Designing a minibinder against a Pedobacter GIN domain protein

The target is a putative auto-transporter adhesin head GIN domain-containing protein from Pedobacter, and the sequence used here may represent a single domain of it. The binding site covers the edge of a beta sheet, the adjoining face and nearby loops.

Target sequence: MKTSIKTLFASALTAIVLTSSAFTTFAKDTTPVSASAAVKFNKVVVTGNAKVVLVQGNSESVTTNDELSANTTVQQKGYTLYINSTESSPATIYVNVKDLQRIDASNTAQVKTRGNFDLAVLQIFLKDGAKANVNAKVGSLYTDMKDQSDLKLSGSSAEHSLVRNDVSKLNLNDFVIAKL

Starting binder, 73 residues: NEEMEESENSFTVKFPGGRVVEHFASSPEIAKMMRKIFRRLRKKYPNIETDEDLREFMAEYWEEVAKELKKQQ

All structures and binding effects described here come from computation, and none is an experimental observation.

In the starting model, the binder's third strand pairs with the target's sheet. Binder residues E22 and F24, followed by S26 in the next loop, form backbone hydrogen bonds with target residues L162, H160 and A158, respectively. The binder's second helix lies across the sheet, where its R55 forms a salt bridge with target D144 and its M58 and W62 rest against target Y142.

What happens with A25->H, which puts a ring in place of a methyl group on the binder's third strand?

Result: Predicted binding is much weaker than for the starting design. The alanine only grazes target A158, E159 and I177, and with histidine the binder cannot be placed reliably on the target. The ring may be too large for the space, though there are no dependable new contacts to confirm this.

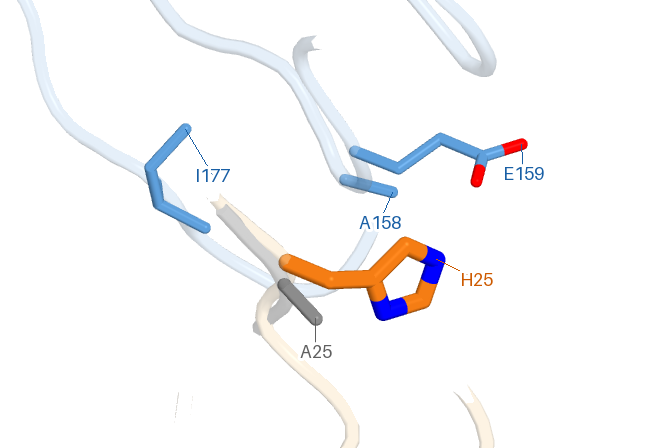
A25->H is shown with the old side chain in gray, the new one in orange, and target residues A158, E159 and I177 in blue. Dashes in these pictures mark polar contacts in a single prediction; some don't hold up in repeat predictions, and the text doesn't count them.

How does a branched, nonpolar side chain fare at the same position, in A25->V?

Result: This mutant scores below the starting design. Alanine's light contacts again give way to an uncertain binding arrangement. Both replacements add bulk, which suggests that there is little spare room here.

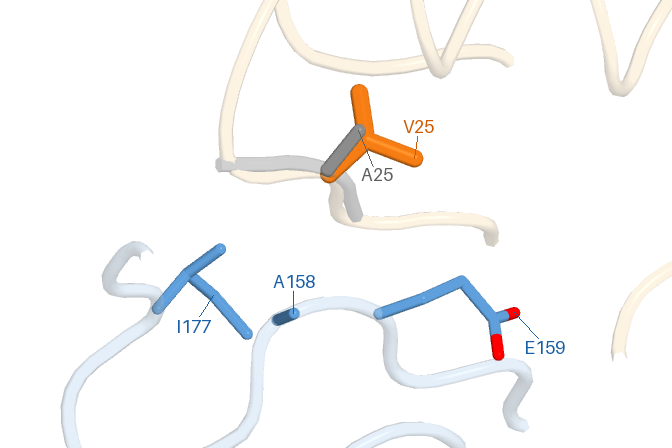
A25->V is shown beside target A158, E159 and I177.

What does E22->F do, exchanging an acid for an aromatic ring on the same strand?

Result: The predicted effect is strongly negative. Glutamate pairs its backbone with target L162 and also lies against that residue, whereas the mutant has no well-defined placement. Phenylalanine could in principle make the same backbone bond, so the contacts leave the cause open.

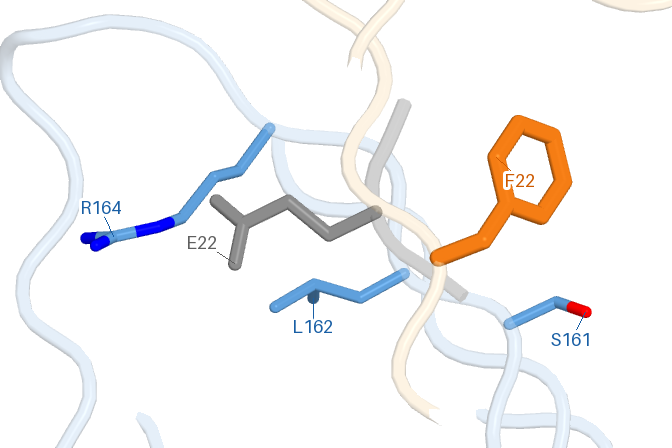
E22->F is laid onto the earlier design's pose, near target S161, L162 and R164.

In the binder loop just beyond the strand, what follows from S26->I?

Result: Predicted affinity is far lower. Serine hydrogen-bonds to the backbone of target A158 through both its backbone and its side chain, nestling among A158, I177, A178 and K179. Isoleucine yields no trustworthy complex, perhaps because its branched side chain crowds this corner.

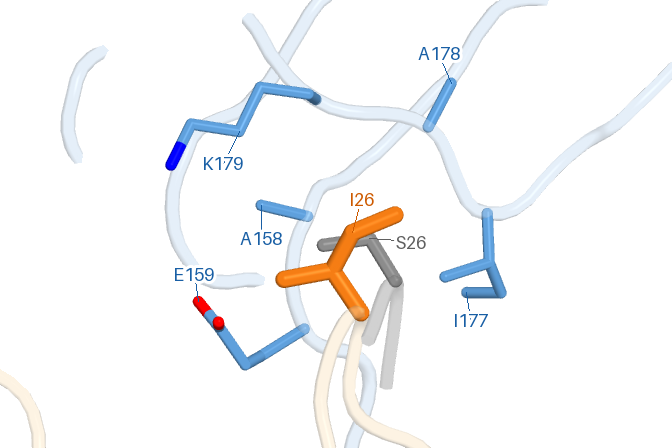
S26->I is shown with target A158, E159, I177, A178 and K179.

And S26->L, which moves the branch one carbon farther from the backbone?

Result: This mutant is also a much poorer predicted binder than the start. Serine's close fit at target A158 is replaced by no reliable arrangement. Since both isomers behave alike, size seems a likelier cause than the position of the branch.

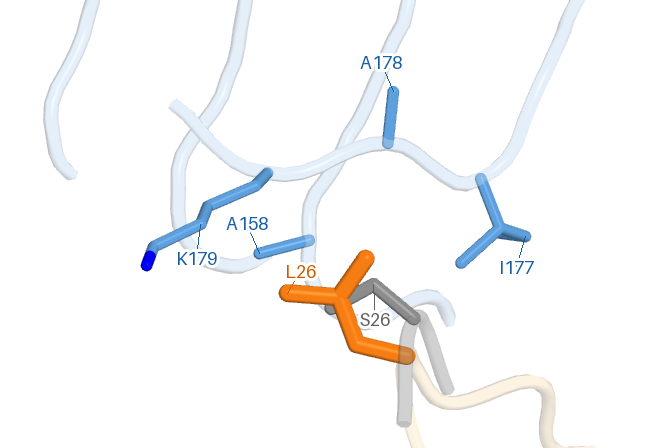
S26->L is shown with target A158, I177, A178 and K179.

Back on the binder's strand, what is the effect of F24->P?

Result: The mutant scores far below the starting design. F24 shares a backbone hydrogen bond with target H160 and leans on H160 and I177, while the proline version cannot be positioned with confidence. Proline lacks an amide hydrogen and restricts the backbone, so it probably disrupts the strand pairing.

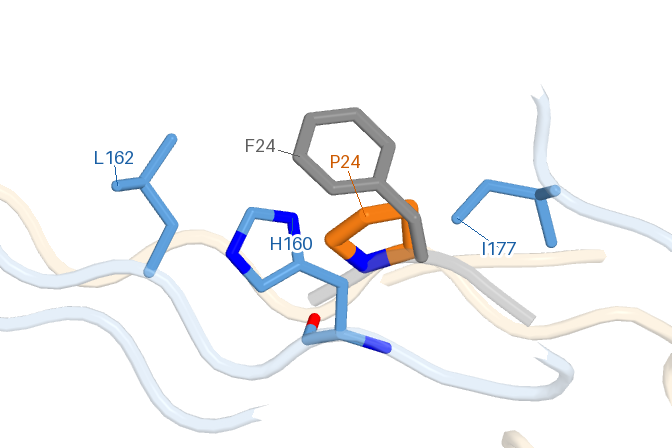
F24->P is shown near target H160, L162 and I177.

What about F24->I, which exchanges the ring for an aliphatic side chain?

Result: Predicted binding is weaker. Isoleucine has an ordinary backbone and is hydrophobic, yet no dependable complex emerges to replace phenylalanine's contacts with target H160 and I177. Shape or reach appears to matter as well as hydrophobicity.

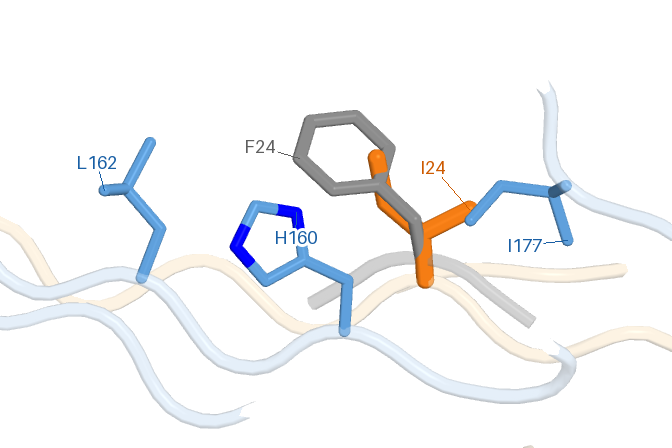
F24->I is shown near target H160, L162 and I177.

Turning to the binder's second helix, what does W62->F do?

Result: Predicted affinity is much higher, and this mutant becomes the best design so far. Phenylalanine touches the same target residues as tryptophan: V121, Q123, S140, L141 and Y142. Elsewhere, binder E22 loses its packing against target L162, and binder M58 loses its contact with target V163. These changes do not explain the gain, although the smaller ring may sit more comfortably on the sheet. F62 is carried forward.

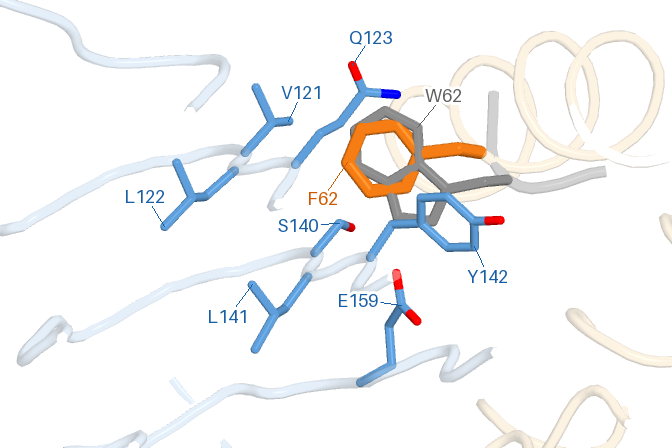
W62->F is shown with target residues including V121, Q123, S140, L141 and Y142.

With F62 in place, how does the shorter, neutral side chain of E22->N fare?

Result: The mutant scores below the best design so far. Both residues make the backbone hydrogen bond to target L162, so the contacts offer no explanation. Glutamate's charge or length may contribute, which would also fit the earlier result with phenylalanine.

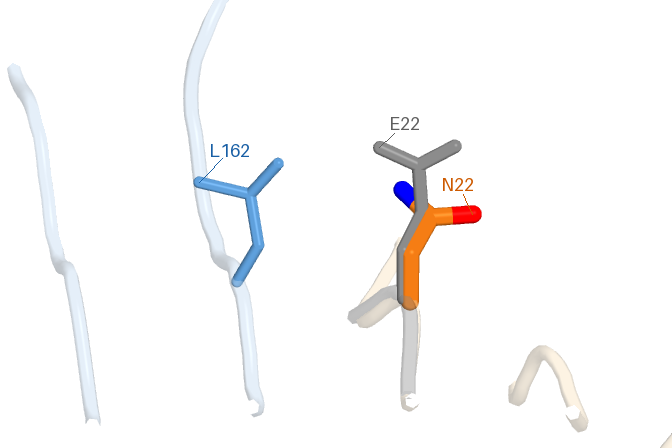
E22->N is shown beside target L162.

What comes of R19->Y, earlier in the binder's third strand?

Result: Predicted binding is essentially unchanged, and R19 stays. In the best design so far, this arginine forms a salt bridge with target D144, whereas tyrosine makes no lasting contact with the target. The bridge seems dispensable, possibly because binder R55 also pairs with D144.

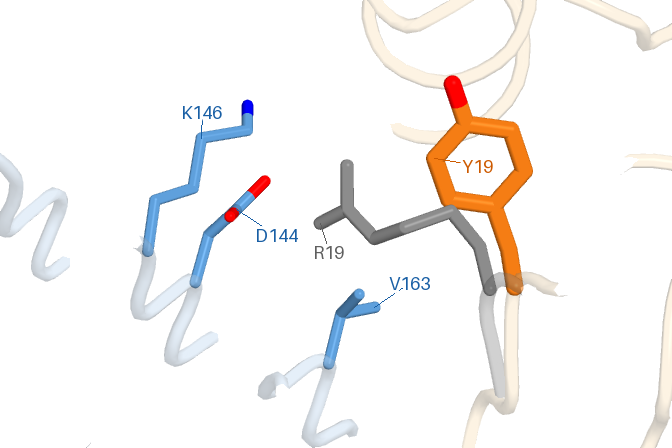
R19->Y is shown with target D144, K146 and V163.

How does the binder's second helix respond to M58->L, a swap between hydrophobic residues?

Result: The predicted effect is strongly negative. Methionine and leucine both lie against target Y142, so no lost partner accounts for the drop. One possibility is that the flexible, unbranched methionine adopts a shape that leucine cannot match.

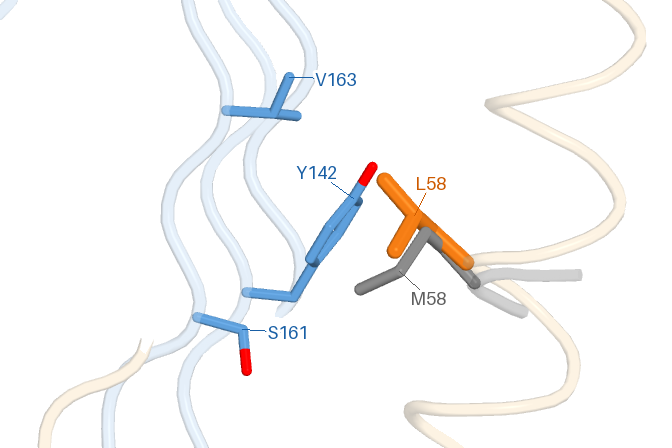
M58->L is shown with target Y142, S161 and V163.

What happens when F24->T puts a small polar residue in the pairing strand?

Result: Predicted affinity is lower than for the best design so far. Threonine retains both the backbone bond to target H160 and the contact with I177. Like isoleucine, however, it is shorter than phenylalanine and branches next to the backbone, so it may cover I177 less well.

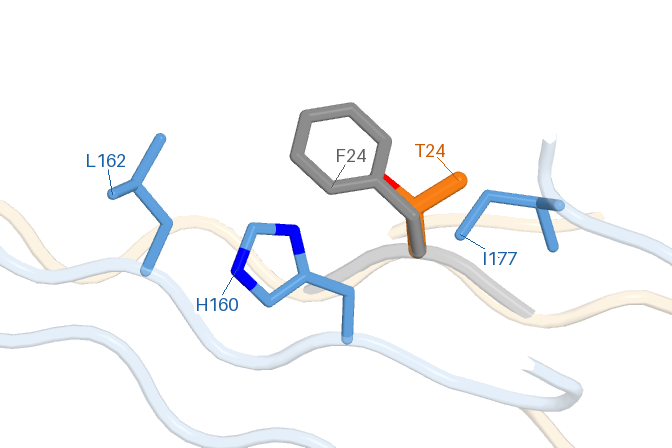
F24->T is shown near target H160, L162 and I177.

In the binder's first helix, what is the effect of I30->A?

Result: The mutant is a far poorer predicted binder. Isoleucine only brushes target A158 and E159, and alanine keeps just the faint contact with E159. Farther away, binder S26 loses its packing against target I177, as does binder V65 against target E159. This suggests that I30 supports the binder's own structure and helps position other interface residues.

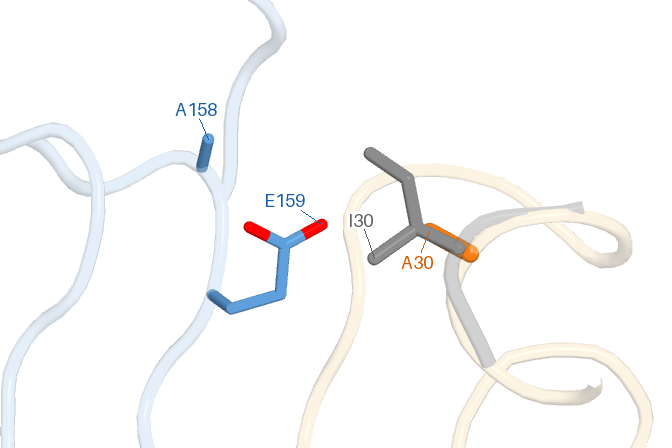
I30->A is shown beside target A158 and E159.

What does A66->M do, lengthening a side chain on the binder's second helix?

Result: Predicted binding is much weaker. Alanine scarcely reaches target V121 and S140, while methionine settles against both. Binder V20 gains a backbone bond to target R164, and binder E22 and M58 regain packing with target L162 and V163. However, binder S26 and V65 lose their contacts with target I177 and E159, respectively. The longer side chain may tilt the binder, at a cost that the added contacts do not repay.

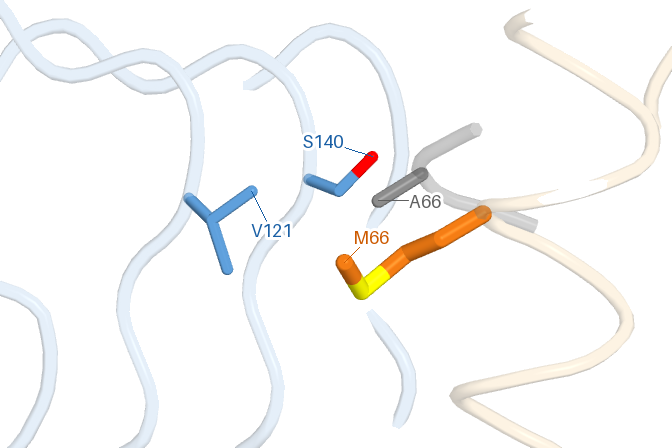
A66->M is shown beside target V121 and S140.

On the same helix, what follows from A59->Q?

Result: The predicted effect is positive, making this mutant the best design so far. Alanine has no consistent contact with the target, but glutamine forms a hydrogen bond with target Q123. Its longer side chain and amide group plausibly help by reaching a polar partner beside the F62 patch. Q59 is carried forward along with F62.

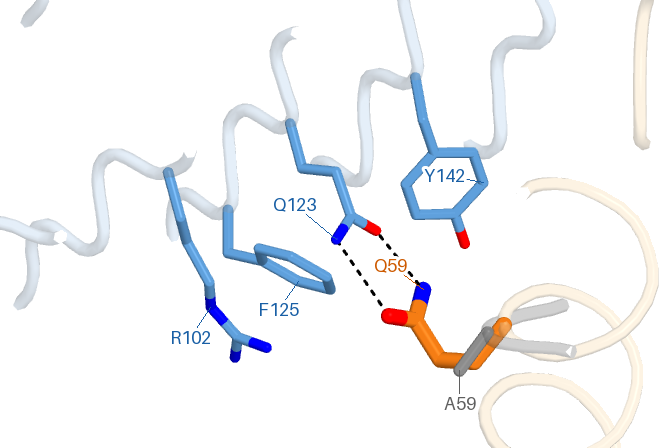
A59->Q is shown with target R102, Q123, F125 and Y142.

How does S26->L fare in a binder that now carries Q59 and F62?

Result: It scores far below the best design so far. Leucine keeps the backbone bond to target A158 and touches A158, A178 and K179, but serine's side-chain hydrogen bond and its contact with I177 are gone. The binder's last residue, Q73, also loses a contact with target L180. Crowding is again a reasonable inference.

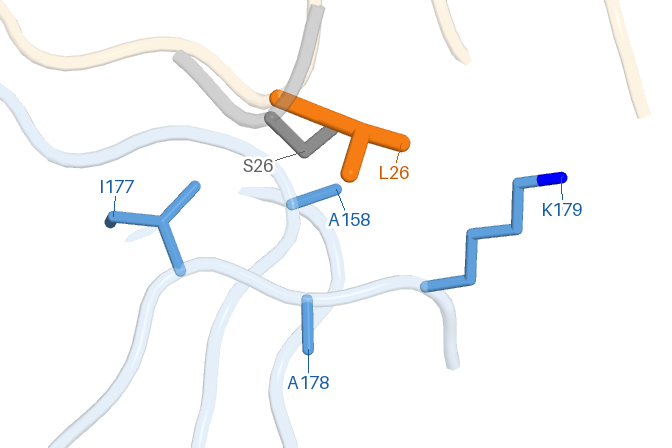
S26->L is shown among target A158, I177, A178 and K179.

What about S26->A, which simply removes the hydroxyl group?

Result: Predicted affinity is about the same, and serine is retained. Alanine gives up the side-chain hydrogen bond but preserves the backbone bond to target A158 and the packing against A158, I177, A178 and K179. Taken with the isoleucine and leucine mutants, this points to small size as more important than the hydroxyl.

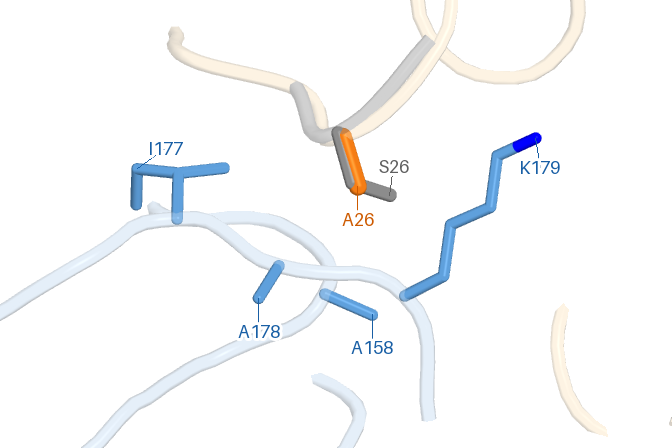
S26->A is shown among target A158, I177, A178 and K179.

What does F24->M do, placing a long, flexible side chain on the binder's strand?

Result: The predicted effect is roughly neutral, and F24 stays. Methionine, like phenylalanine, makes the backbone bond to target H160 and rests on I177. Because isoleucine and threonine both fall short, the position seems to prefer a longer hydrophobic side chain with no branch next to the backbone, aromatic or otherwise.

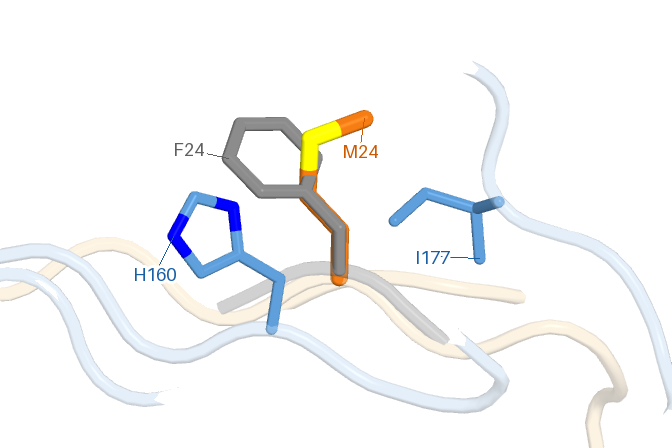
F24->M is shown beside target H160 and I177.

The best design overall is A59->Q/W62->F. Its predicted binding is much stronger than that of the starting design, and its interface is modelled with confidence.

Final sequence: NEEMEESENSFTVKFPGGRVVEHFASSPEIAKMMRKIFRRLRKKYPNIETDEDLREFMQEYFEEVAKELKKQQ

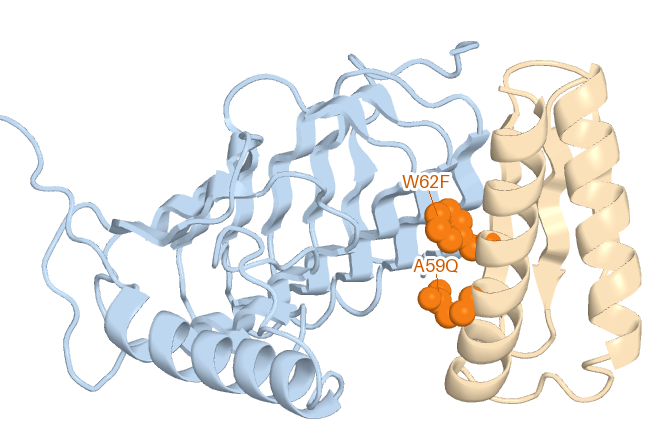
The final complex is shown with the target in pale blue, the binder in pale orange and the side chains changed by A59->Q/W62->F as orange spheres.

What, then, does this target want from a binder? The predictions favor a strand and loop that pair with the edge of its sheet, with binder positions 22, 24 and 26 making backbone bonds to target L162, H160 and A158. Glutamate is the best of the residues tried at 22. Position 24 suits phenylalanine or methionine against target I177, while its neighbors do best when small, with alanine at 25 and serine or alanine at 26.

On the face of the sheet, the predictions favor a binder helix that presents phenylalanine at 62 to the target patch around V121 and Y142, glutamine at 59 to target Q123, and methionine at 58 to target Y142. Binder R55 keeps its salt bridge to target D144 and touches F125 in the final model, though its contribution is untested. Isoleucine is preferred to alanine at binder position 30, probably for structural support.

The changes to avoid in the binder, by these predictions, are proline, isoleucine or threonine at 24, added bulk at 25 or 26, phenylalanine or asparagine at 22, leucine at 58 and methionine at 66. Across the interface, predicted affinity appears to depend more on how well each side chain fits than on how many contacts it adds.